# A nanobody against an Immunity 52 family protein

The nanobody covers a largely nonpolar surface on its target, an Immunity 52 family protein from Enterobacterales. A loop bearing proline, histidine and aliphatic side chains runs into a helix, flanked by a strand offering glutamine and lysine and by another helix where leucines lie among charged residues.

Target sequence: MALFFDCSHISIDSNGYNLFGRNVFPDRLAVGWMLYIPHIVLTELIPEAARVVPVMDGDNQKGTIIVSTEEIFDGNNKEHIGKANDIEIKLLDLGLLPLMTEL

Starting nanobody: DVQLVESGGGLVQPGGSLRLSCAASGRTFGIIYTGWFRQAPGKEREFIGAIVARNGKAYYAVSEKGRFTISRDNSKNTLYLQMNSLRPEDTAVYYCAAFATTYYDGEPLAKPYWGQGTLVTVSS

Structure prediction before any mutation:
Amino acid sequence: MALFFDCSHISIDSNGYNLFGRNVFPDRLAVGWMLYIPHIVLTELIPEAARVVPVMDGDNQKGTIIVSTEEIFDGNNKEHIGKANDIEIKLLDLGLLPLMTEL
Amino acid sequence: DVQLVESGGGLVQPGGSLRLSCAASGRTFGIIYTGWFRQAPGKEREFIGAIVARNGKAYYAVSEKGRFTISRDNSKNTLYLQMNSLRPEDTAVYYCAAFATTYYDGEPLAKPYWGQGTLVTVSS
């Protein structure tokens, strides 16, 4: 399991999804199994995700965790890759998937 | 800070149409998407749909049945909700909301901006 950190985003990956370039946009942040983003993301906007989990600080939402699969993510499993890919496409459409140079 | 003011609510007969407006003012950079919610008496706030600020693409709740259309006019800084074939169960207070990035200058807290709401009553 690989953790990717920046000032504002955290991703969790398994079995090389990001490392082996299976993400849709090579120049952008990869989703993998779980991605924390520092935005409010409504569940209704990302029906492709297995879970959309708000991260709270008291009554304020700090961000959102997007979970691609309920089971442990396998970067060699085509169904898991497809789910993470679909979420990356949706996040890009929403303007929530930054370029790595923006991080 | 963003101020949002909804207008266009009122009484309408079943089967009728109504167009709501949401005028935005103040500081609008950093807004990622804006959208419409509603809250019927005694119920939780319900998402209707949203427009992404960057590209203007609209997304609707899965439960939405195609009777509502979201659009915007960037020259007037205004978001619209066109509601057709209205039914009594559409009676609610309709809210406009804007969602900003939660990260900037050491302030990682998410903060949506809400309007005051406009009442829509669908009744004979």

All structures and outcomes here come from computation, not measurement. Residues are numbered sequentially along each chain, without an antibody numbering scheme. Mutations are always in the nanobody, and the partners they touch belong to the target.

Initially, CDR1 and CDR3 meet the target loop from Pro38 to Leu42, framework Phe37 and Phe47 cover its Leu42 end, and CDR2 faces the target helix around Leu94. Each design is made from the current lead, at first the starting nanobody, and compared with it.

Design 1. CDR3 takes isoleucine in place of Thr101, lysine in place of Pro108 and valine in place of Ala110. Thr101 hydrogen-bonds to target His39, Ala110 pairs backbones with Gln61, and Pro108 has no steady partner. The combination is predicted to impair binding and is set aside. No reliable binding geometry emerges. Isoleucine lacks threonine's hydrogen-bonding hydroxyl, which may contribute.

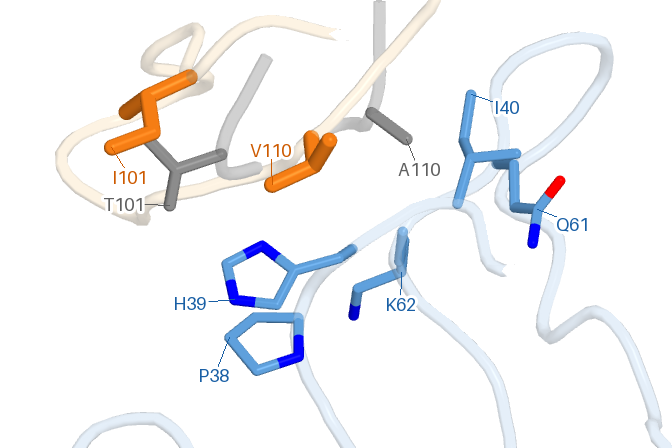
Ile101 and Val110 overlaid on the earlier pose near target Pro38 to Ile40, Gln61 and Lys62, with old side chains gray, new ones orange and target residues blue. In every panel, a dashed line is a polar contact in that particular model; the text counts only contacts that most of the models share.

Design 2. CDR3 takes serine in place of Thr101, which bonds to target His39, and isoleucine in place of Pro108, which has no lasting contact. Predicted affinity improves, and this becomes the current lead. Ser101 keeps the His39 bond and adds one to the backbone of target Pro38, while Ile108 rests against Cys7 and Pro38. Either the smaller hydroxyl side chain or the added nonpolar contact could be responsible.

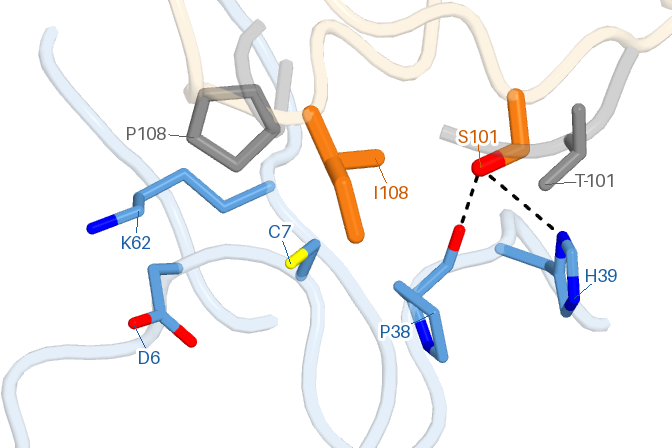
Ser101 and Ile108 with target Asp6, Cys7, Pro38, His39 and Lys62.

Design 3. CDR1 receives leucine in place of Phe29 and asparagine in place of Ile32, and CDR2 asparagine in place of Tyr59. Phe29 has no steady partner, Ile32 touches target His39 and Leu96, and Tyr59 lies across Leu45, Lys90 and Leu94. The modelled hold is firmer, and all three mutations are carried forward. Asn32 keeps Leu96, Asn59 keeps Leu45 and hydrogen-bonds to Lys90, and Leu29 remains unengaged. With packing lost and a bond gained, the contacts do not clearly explain the improvement.

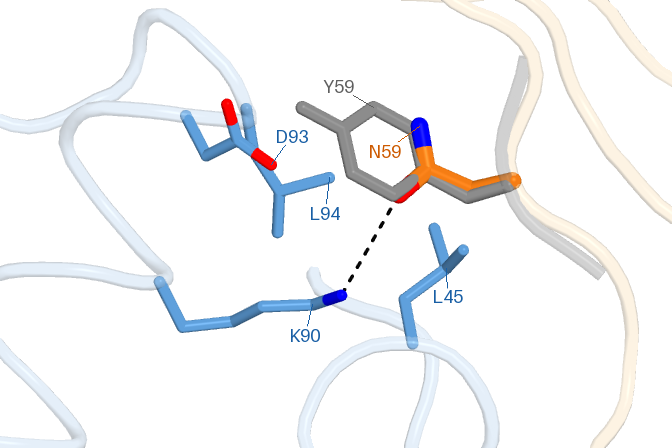
Asparagine in place of Tyr59, with target Leu45, Lys90, Asp93 and Leu94.

Design 4. The mutations are glycine in place of Asn32, tryptophan in place of Ile108 and isoleucine in place of Lys111. Asn32 touches target Leu96, Ile108 touches Pro38, and Lys111 only grazes Ile40. Together they are expected to impair binding, so the lead stands. Trp108 meets Pro38 and hydrogen-bonds to Ser8, Ile111 remains marginal, and Gly32 loses contact. That loss, or a more flexible CDR1, may outweigh what tryptophan adds.

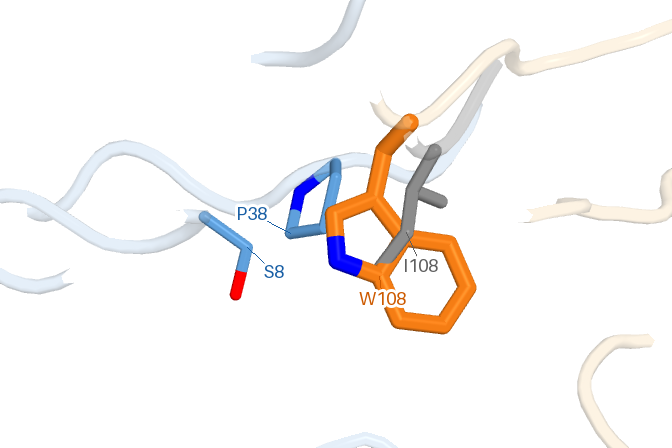
Tryptophan in place of Ile108, with target Ser8 and Pro38.

Design 5. This design has phenylalanine in place of Asn32, beside target Leu96, and proline in place of Ala110, which now rests on His39 and Ile40. Predicted affinity falls sharply, and the pair is dropped. The nanobody cannot be placed with confidence. An aromatic ring could crowd CDR1 and proline restricts the CDR3 backbone, but this design cannot separate their effects.

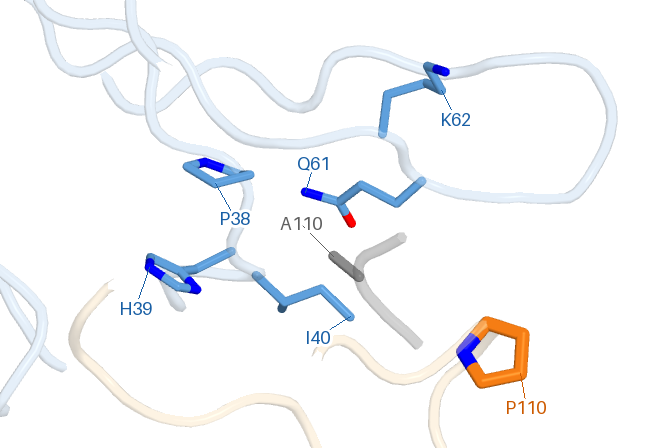
Proline in place of Ala110, overlaid on the earlier pose near target Pro38 to Ile40, Gln61 and Lys62.

Design 6. CDR1 takes leucine in place of Asn32 and asparagine in place of Tyr33. Asn32 touches target Leu96, while Tyr33 bonds to the backbone of Ile40 and Leu42 and lies against Leu42 and Leu45. Judged against the current lead, the computed hold is far looser. No dependable complex results. Asparagine is probably too short to reproduce tyrosine's combination of packing and hydrogen bonding.

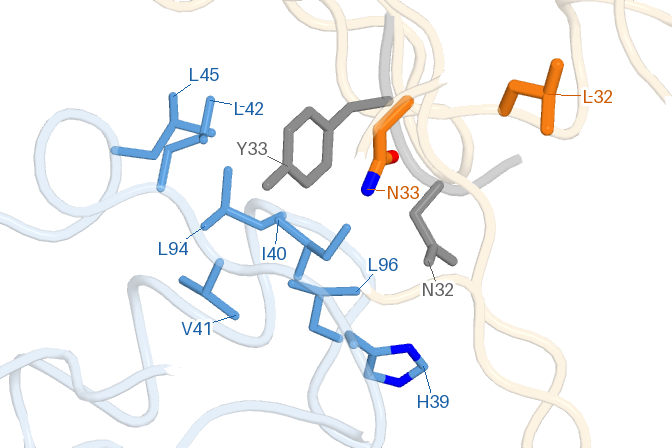
Leu32 and Asn33 overlaid on the earlier pose near target His39 to Leu42, Leu45 and Leu96.

Design 7. Here the nanobody has glutamate in place of Asn59, tyrosine in place of Ser101 and glutamine in place of Ala110. Asn59 meets target Leu45 and Lys90, Ser101 bonds to Pro38 and His39, and Ala110 touches His39 and Ile40. These mutations are predicted to impair binding severely. The binding geometry is uncertain, though enlarging two small CDR3 residues against the same target loop may overcrowd it.

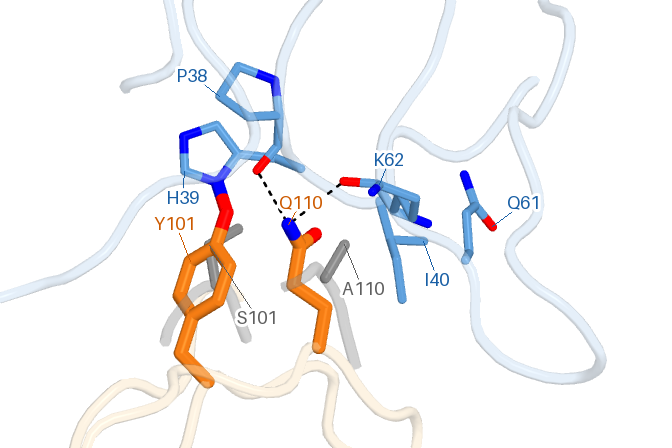
Tyr101 and Gln110 with target Pro38 to Ile40, Gln61 and Lys62.

Design 8. The mutations are tyrosine in place of Asn59, which meets target Leu45 and Lys90, and proline in place of Ala110, which touches His39 and Ile40. Predicted affinity improves greatly, giving a new lead. Tyr59 again spans Leu45, Lys90 and Leu94, and Pro110 fits against Pro38, His39, Ile40 and Lys62, although nanobody Ser101 loses its bond to Pro38. Both rings plausibly bury more surface, and proline may steady CDR3. Its presence here shifts suspicion in design 5 toward Phe32.

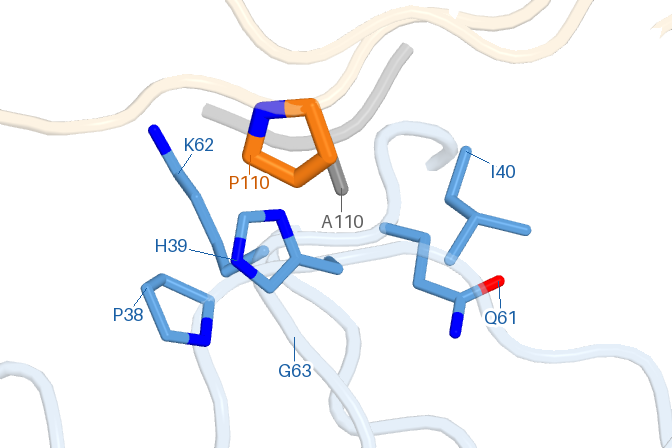
Proline in place of Ala110, with target Pro38 to Ile40 and Gln61 to Gly63.

Design 9. This design has phenylalanine in place of Tyr59, which spans target Leu45, Lys90 and Leu94, and asparagine in place of Ser101, the partner of His39. Its modelled hold is far looser, so design 8 remains the lead. Phe59 trades Leu45 for Asp93, while Asn101 bonds to both His39 and the Pro38 backbone. Such modest contact changes do not readily explain so large a decline.

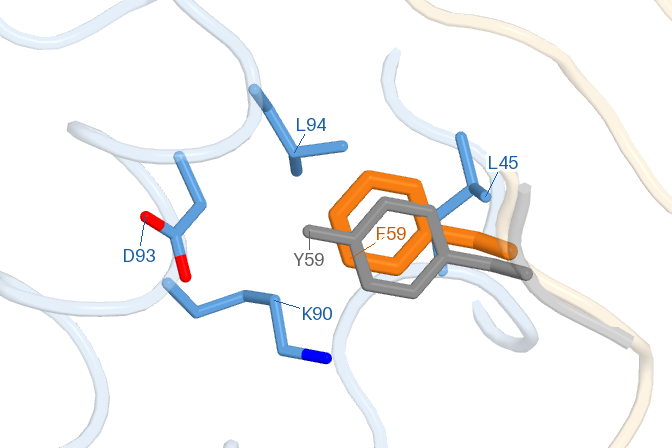
Phenylalanine in place of Tyr59, with target Leu45, Lys90, Asp93 and Leu94.

Design 10. The nanobody takes valine in place of Tyr33 and asparagine in place of Ser101. Both old residues hydrogen-bond to the target loop, Tyr33 at Ile40 and Leu42 and Ser101 at His39. The pair is expected to impair binding greatly. No trustworthy arrangement is found. Valine's side chain cannot supply tyrosine's bonds, a likely cost, but Asn101 also features in the preceding decline.

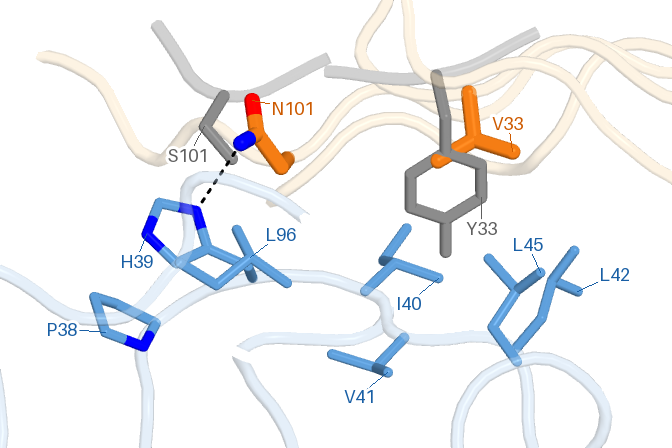
Val33 and Asn101 with target Pro38 to Leu42, Leu45 and Leu96.

Design 11. CDR3 receives arginine in place of Tyr103, asparagine in place of Gly106 and tyrosine in place of Pro110. Of these, only Pro110 steadily engages the target, at Pro38 to Ile40 and Lys62. Computed affinity is much reduced. Arg103 and Asn106 find no partners, while Tyr110 bonds to the backbones of Pro38 and Gln61 but leaves Ile40. Elsewhere in the nanobody, Leu109 gains target Lys62, Tyr59 loses Leu45 and Ile108 loses Pro38. The larger ring may unsettle the surrounding fit.

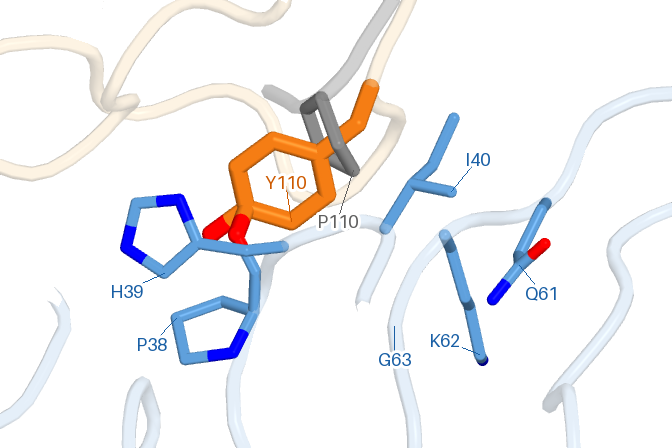
Tyrosine in place of Pro110, with target Pro38 to Ile40 and Gln61 to Gly63.

Design 12. The mutations are tyrosine in place of Arg54, valine in place of Tyr59 and valine in place of Ile108. Arg54, in CDR2, bonds to the target's Leu92 backbone and touches Gly95; Tyr59 spans Leu45, Lys90 and Leu94; Ile108 meets Pro38. The predicted hold is looser. Tyr54 keeps the bond and covers Asp93 to Gly95, and Val108 retains Pro38. However, Val59 reaches only Leu45, and nanobody Lys57 loses its salt bridge to Asp93, suggesting a poorer fit along that helix.

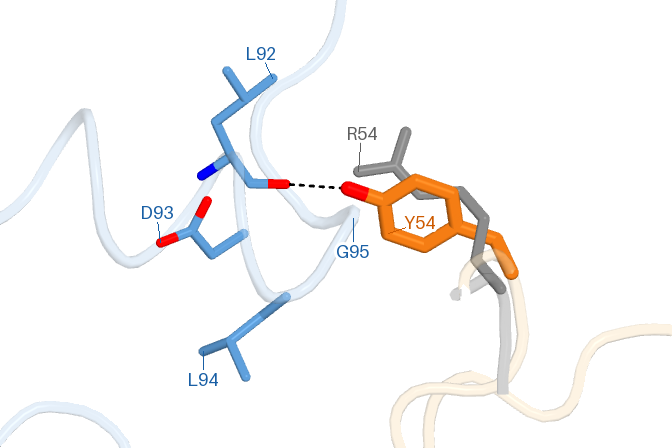
Tyrosine in place of Arg54, with target Leu92 to Gly95.

Design 13. CDR3 takes aspartate in place of Glu107, which has no steady partner, and serine in place of Pro110, which sits against target Pro38 to Ile40 and Lys62. The pair is predicted to impair binding severely. Yet Asp107 forms a salt bridge with Lys62, Ser110 bonds to the Pro38 and Lys62 backbones, and nanobody Ser101 regains its Pro38 bond. These polar gains, made in competition with water, may not repay the loss of proline's shape and rigidity.

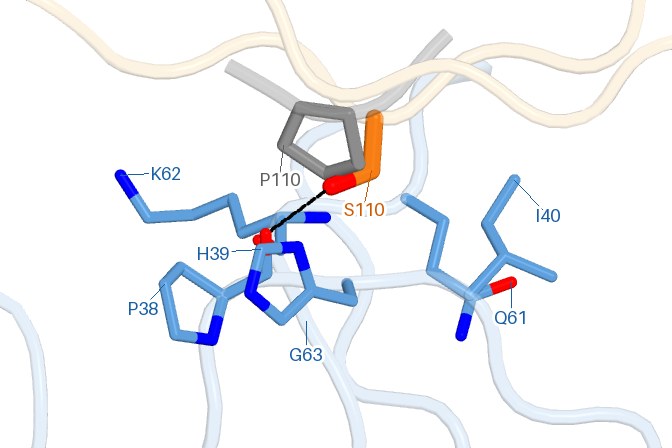
Serine in place of Pro110, with target Pro38 to Ile40 and Gln61 to Gly63.

Design 14. CDR3 has leucine in place of Tyr103, which makes no lasting contact, and glutamate in place of Ile108, which leans on target Pro38. Predicted affinity drops steeply. Neither new residue engages the target, and nanobody Pro110 also loses Pro38, although its neighbor Leu109 gains target Asn60. A charged side chain is probably a poor cover for the nonpolar Pro38 ring.

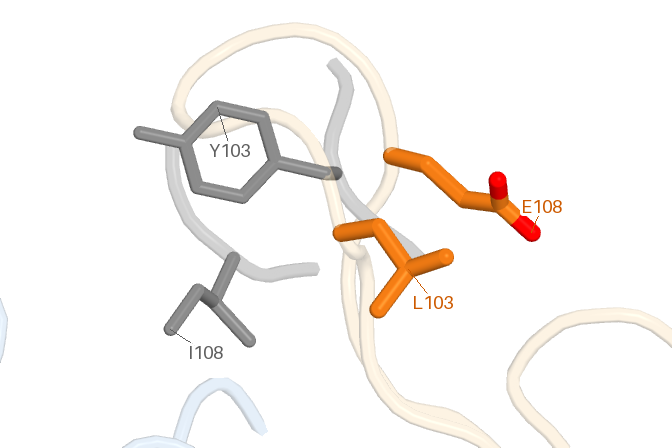
Leu103 and Glu108, with the earlier nanobody overlaid on the new pose.

Design 15. CDR3 receives leucine in place of Phe99, alanine in place of Ser101 and serine in place of Gly106. Phe99 covers target Ile40 and Leu42, Ser101 bonds to His39, and Gly106 has no steady partner. Against the current lead, the modelled hold is far looser. The complex has no reliable geometry. Losing either the aromatic surface or the hydroxyl at position 101 could matter.

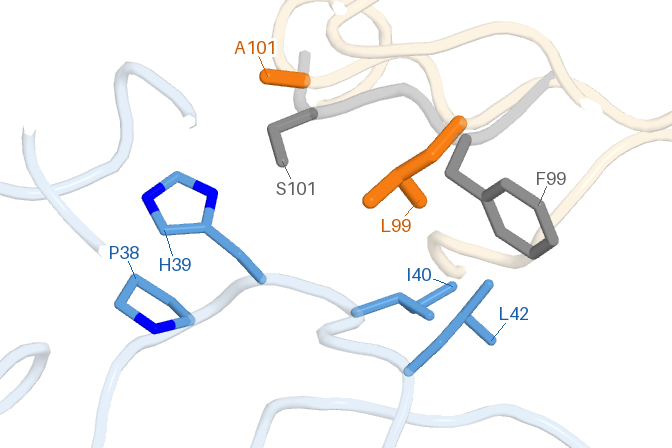
Leu99 and Ala101 overlaid on the earlier pose near target Pro38 to Ile40 and Leu42.

Design 16. The mutations are leucine in place of Arg54, glutamine in place of Ser101 and tyrosine in place of Pro110. Arg54 meets target Leu92 and Gly95, Ser101 bonds to His39, and Pro110 touches Pro38 to Ile40 and Lys62. The set is expected to impair binding. The nanobody shifts: Tyr110 bonds to the Pro38 and Gln61 backbones and Tyr59 to that of Asp93, but Leu54 keeps only Gly95 and Gln101 disengages. Nanobody Asn32 loses Leu96, while Tyr33's bond and Phe37's contact with Leu42 disappear. Accommodating larger CDR3 residues may cost these distant interactions.

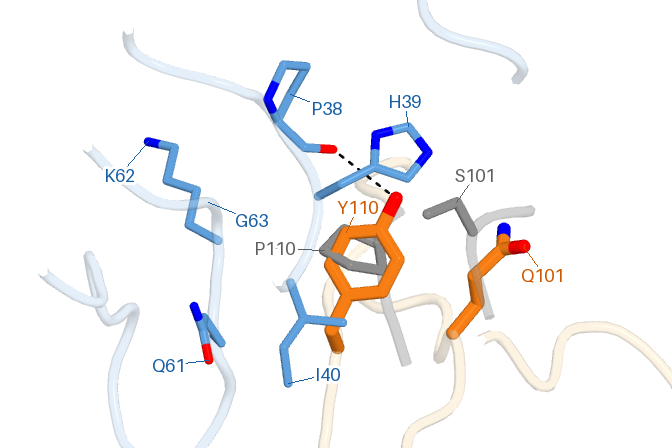
Gln101 and Tyr110 with target Pro38 to Ile40 and Gln61 to Gly63.

Design 17. This design has phenylalanine in place of Tyr33, which bonds to the target backbone at Ile40 and Leu42, and leucine in place of Val52, a CDR2 residue touching Leu94. Computed affinity is greatly reduced. No convincing placement emerges. The missing tyrosine hydroxyl is a plausible cause, though crowding by Leu52 cannot be excluded.

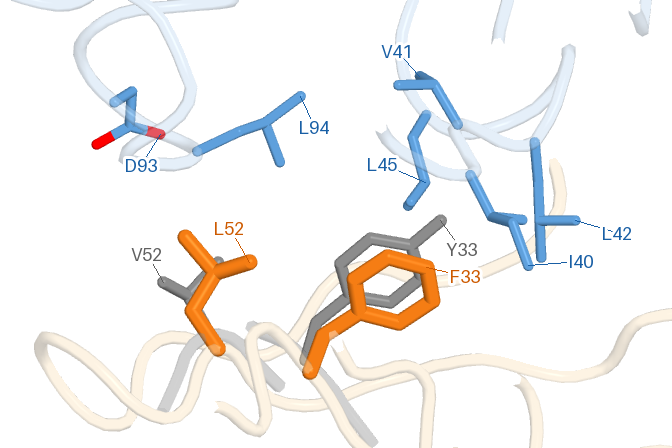
Phe33 and Leu52 with target Ile40 to Leu42, Leu45, Asp93 and Leu94.

Design 18. The nanobody takes leucine in place of Tyr33 and lysine in place of Tyr59. Both tyrosines touch target Leu45, with Tyr33 also bonding to the loop and Tyr59 reaching Lys90 and Leu94. The predicted hold is far looser. New contacts cannot be assigned reliably, but removing both rings probably uncovers Leu45, and Lys59 may be repelled by target Lys90.

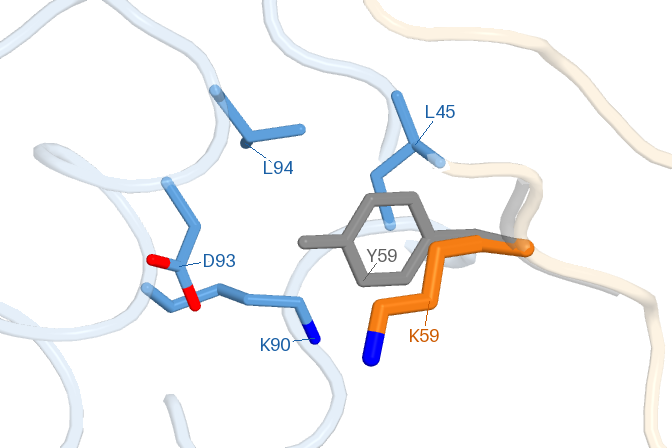
Lysine in place of Tyr59, overlaid on the earlier pose near target Leu45, Lys90, Asp93 and Leu94.

Design 19. The mutations are phenylalanine in place of Asn32, beside target Leu96, and glutamine in place of Ser101, the partner of His39. They are predicted to impair binding severely. As with Phe32 in design 5, the geometry is unresolved, which suggests limited room for that ring, although Gln101 may contribute.

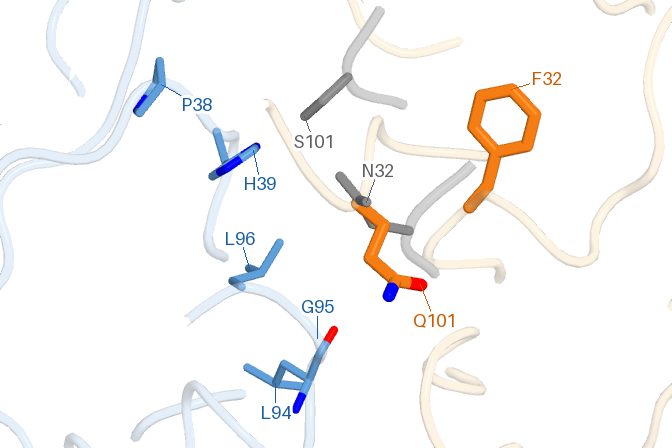
Phe32 and Gln101 overlaid on the earlier pose near target Pro38, His39 and Leu94 to Leu96.

Design 8 is the best overall, with a confidently modelled interface and far better predicted binding than the start. It carries leucine in place of Phe29, asparagine in place of Ile32, serine in place of Thr101, isoleucine in place of Pro108 and proline in place of Ala110.

Final nanobody: DVQLVESGGGLVQPGGSLRLSCAASGRTLGINYTGWFRQAPGKEREFIGAIVARNGKAYYAVSEKGRFTISRDNSKNTLYLQMNSLRPEDTAVYYCAAFASTYYDGEILPKPYWGQGTLVTVSS

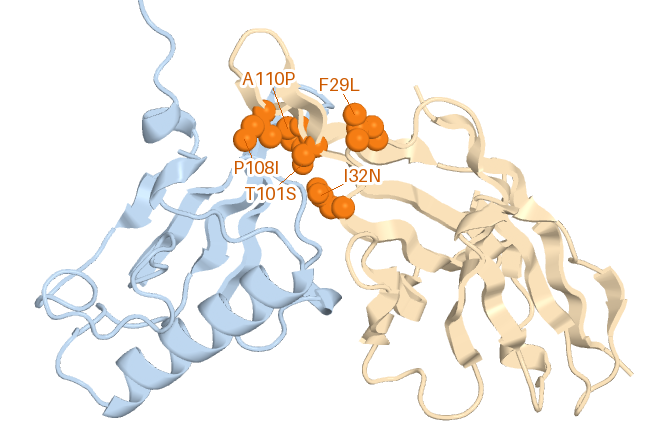
The final complex, with the target pale blue, the nanobody pale orange and side chains that differ from the start as orange spheres.

Because mutations always come in groups, preferences at single positions remain inferences. Along the target loop from Pro38 to Leu42, the predictions favor close nonpolar packing with well-placed hydroxyls. In the nanobody, that means tyrosine at 33 to reach the target backbone, a small serine at 101 for His39, phenylalanine at 99 over Ile40 and Leu42, an aliphatic residue at 108 against Pro38, and proline at 110 between loop and strand.

Across the target's helices, they favor tyrosine at 59 spanning Leu45, Lys90 and Leu94, although asparagine also appears there in an improved design. Nanobody Val52, Arg54 and Lys57 add packing, a bond to the backbone and a salt bridge. Its Phe37, Phe47 and Pro112 supply further nonpolar cover but are never varied.

The predictions disfavor replacing Tyr33, phenylalanine or glycine at 32, larger side chains at 101, glutamate at 108, and serine or tyrosine in place of Pro110. They also caution against judging a design by its new hydrogen bonds or salt bridges, which often accompany weaker predicted binding when existing packing is lost.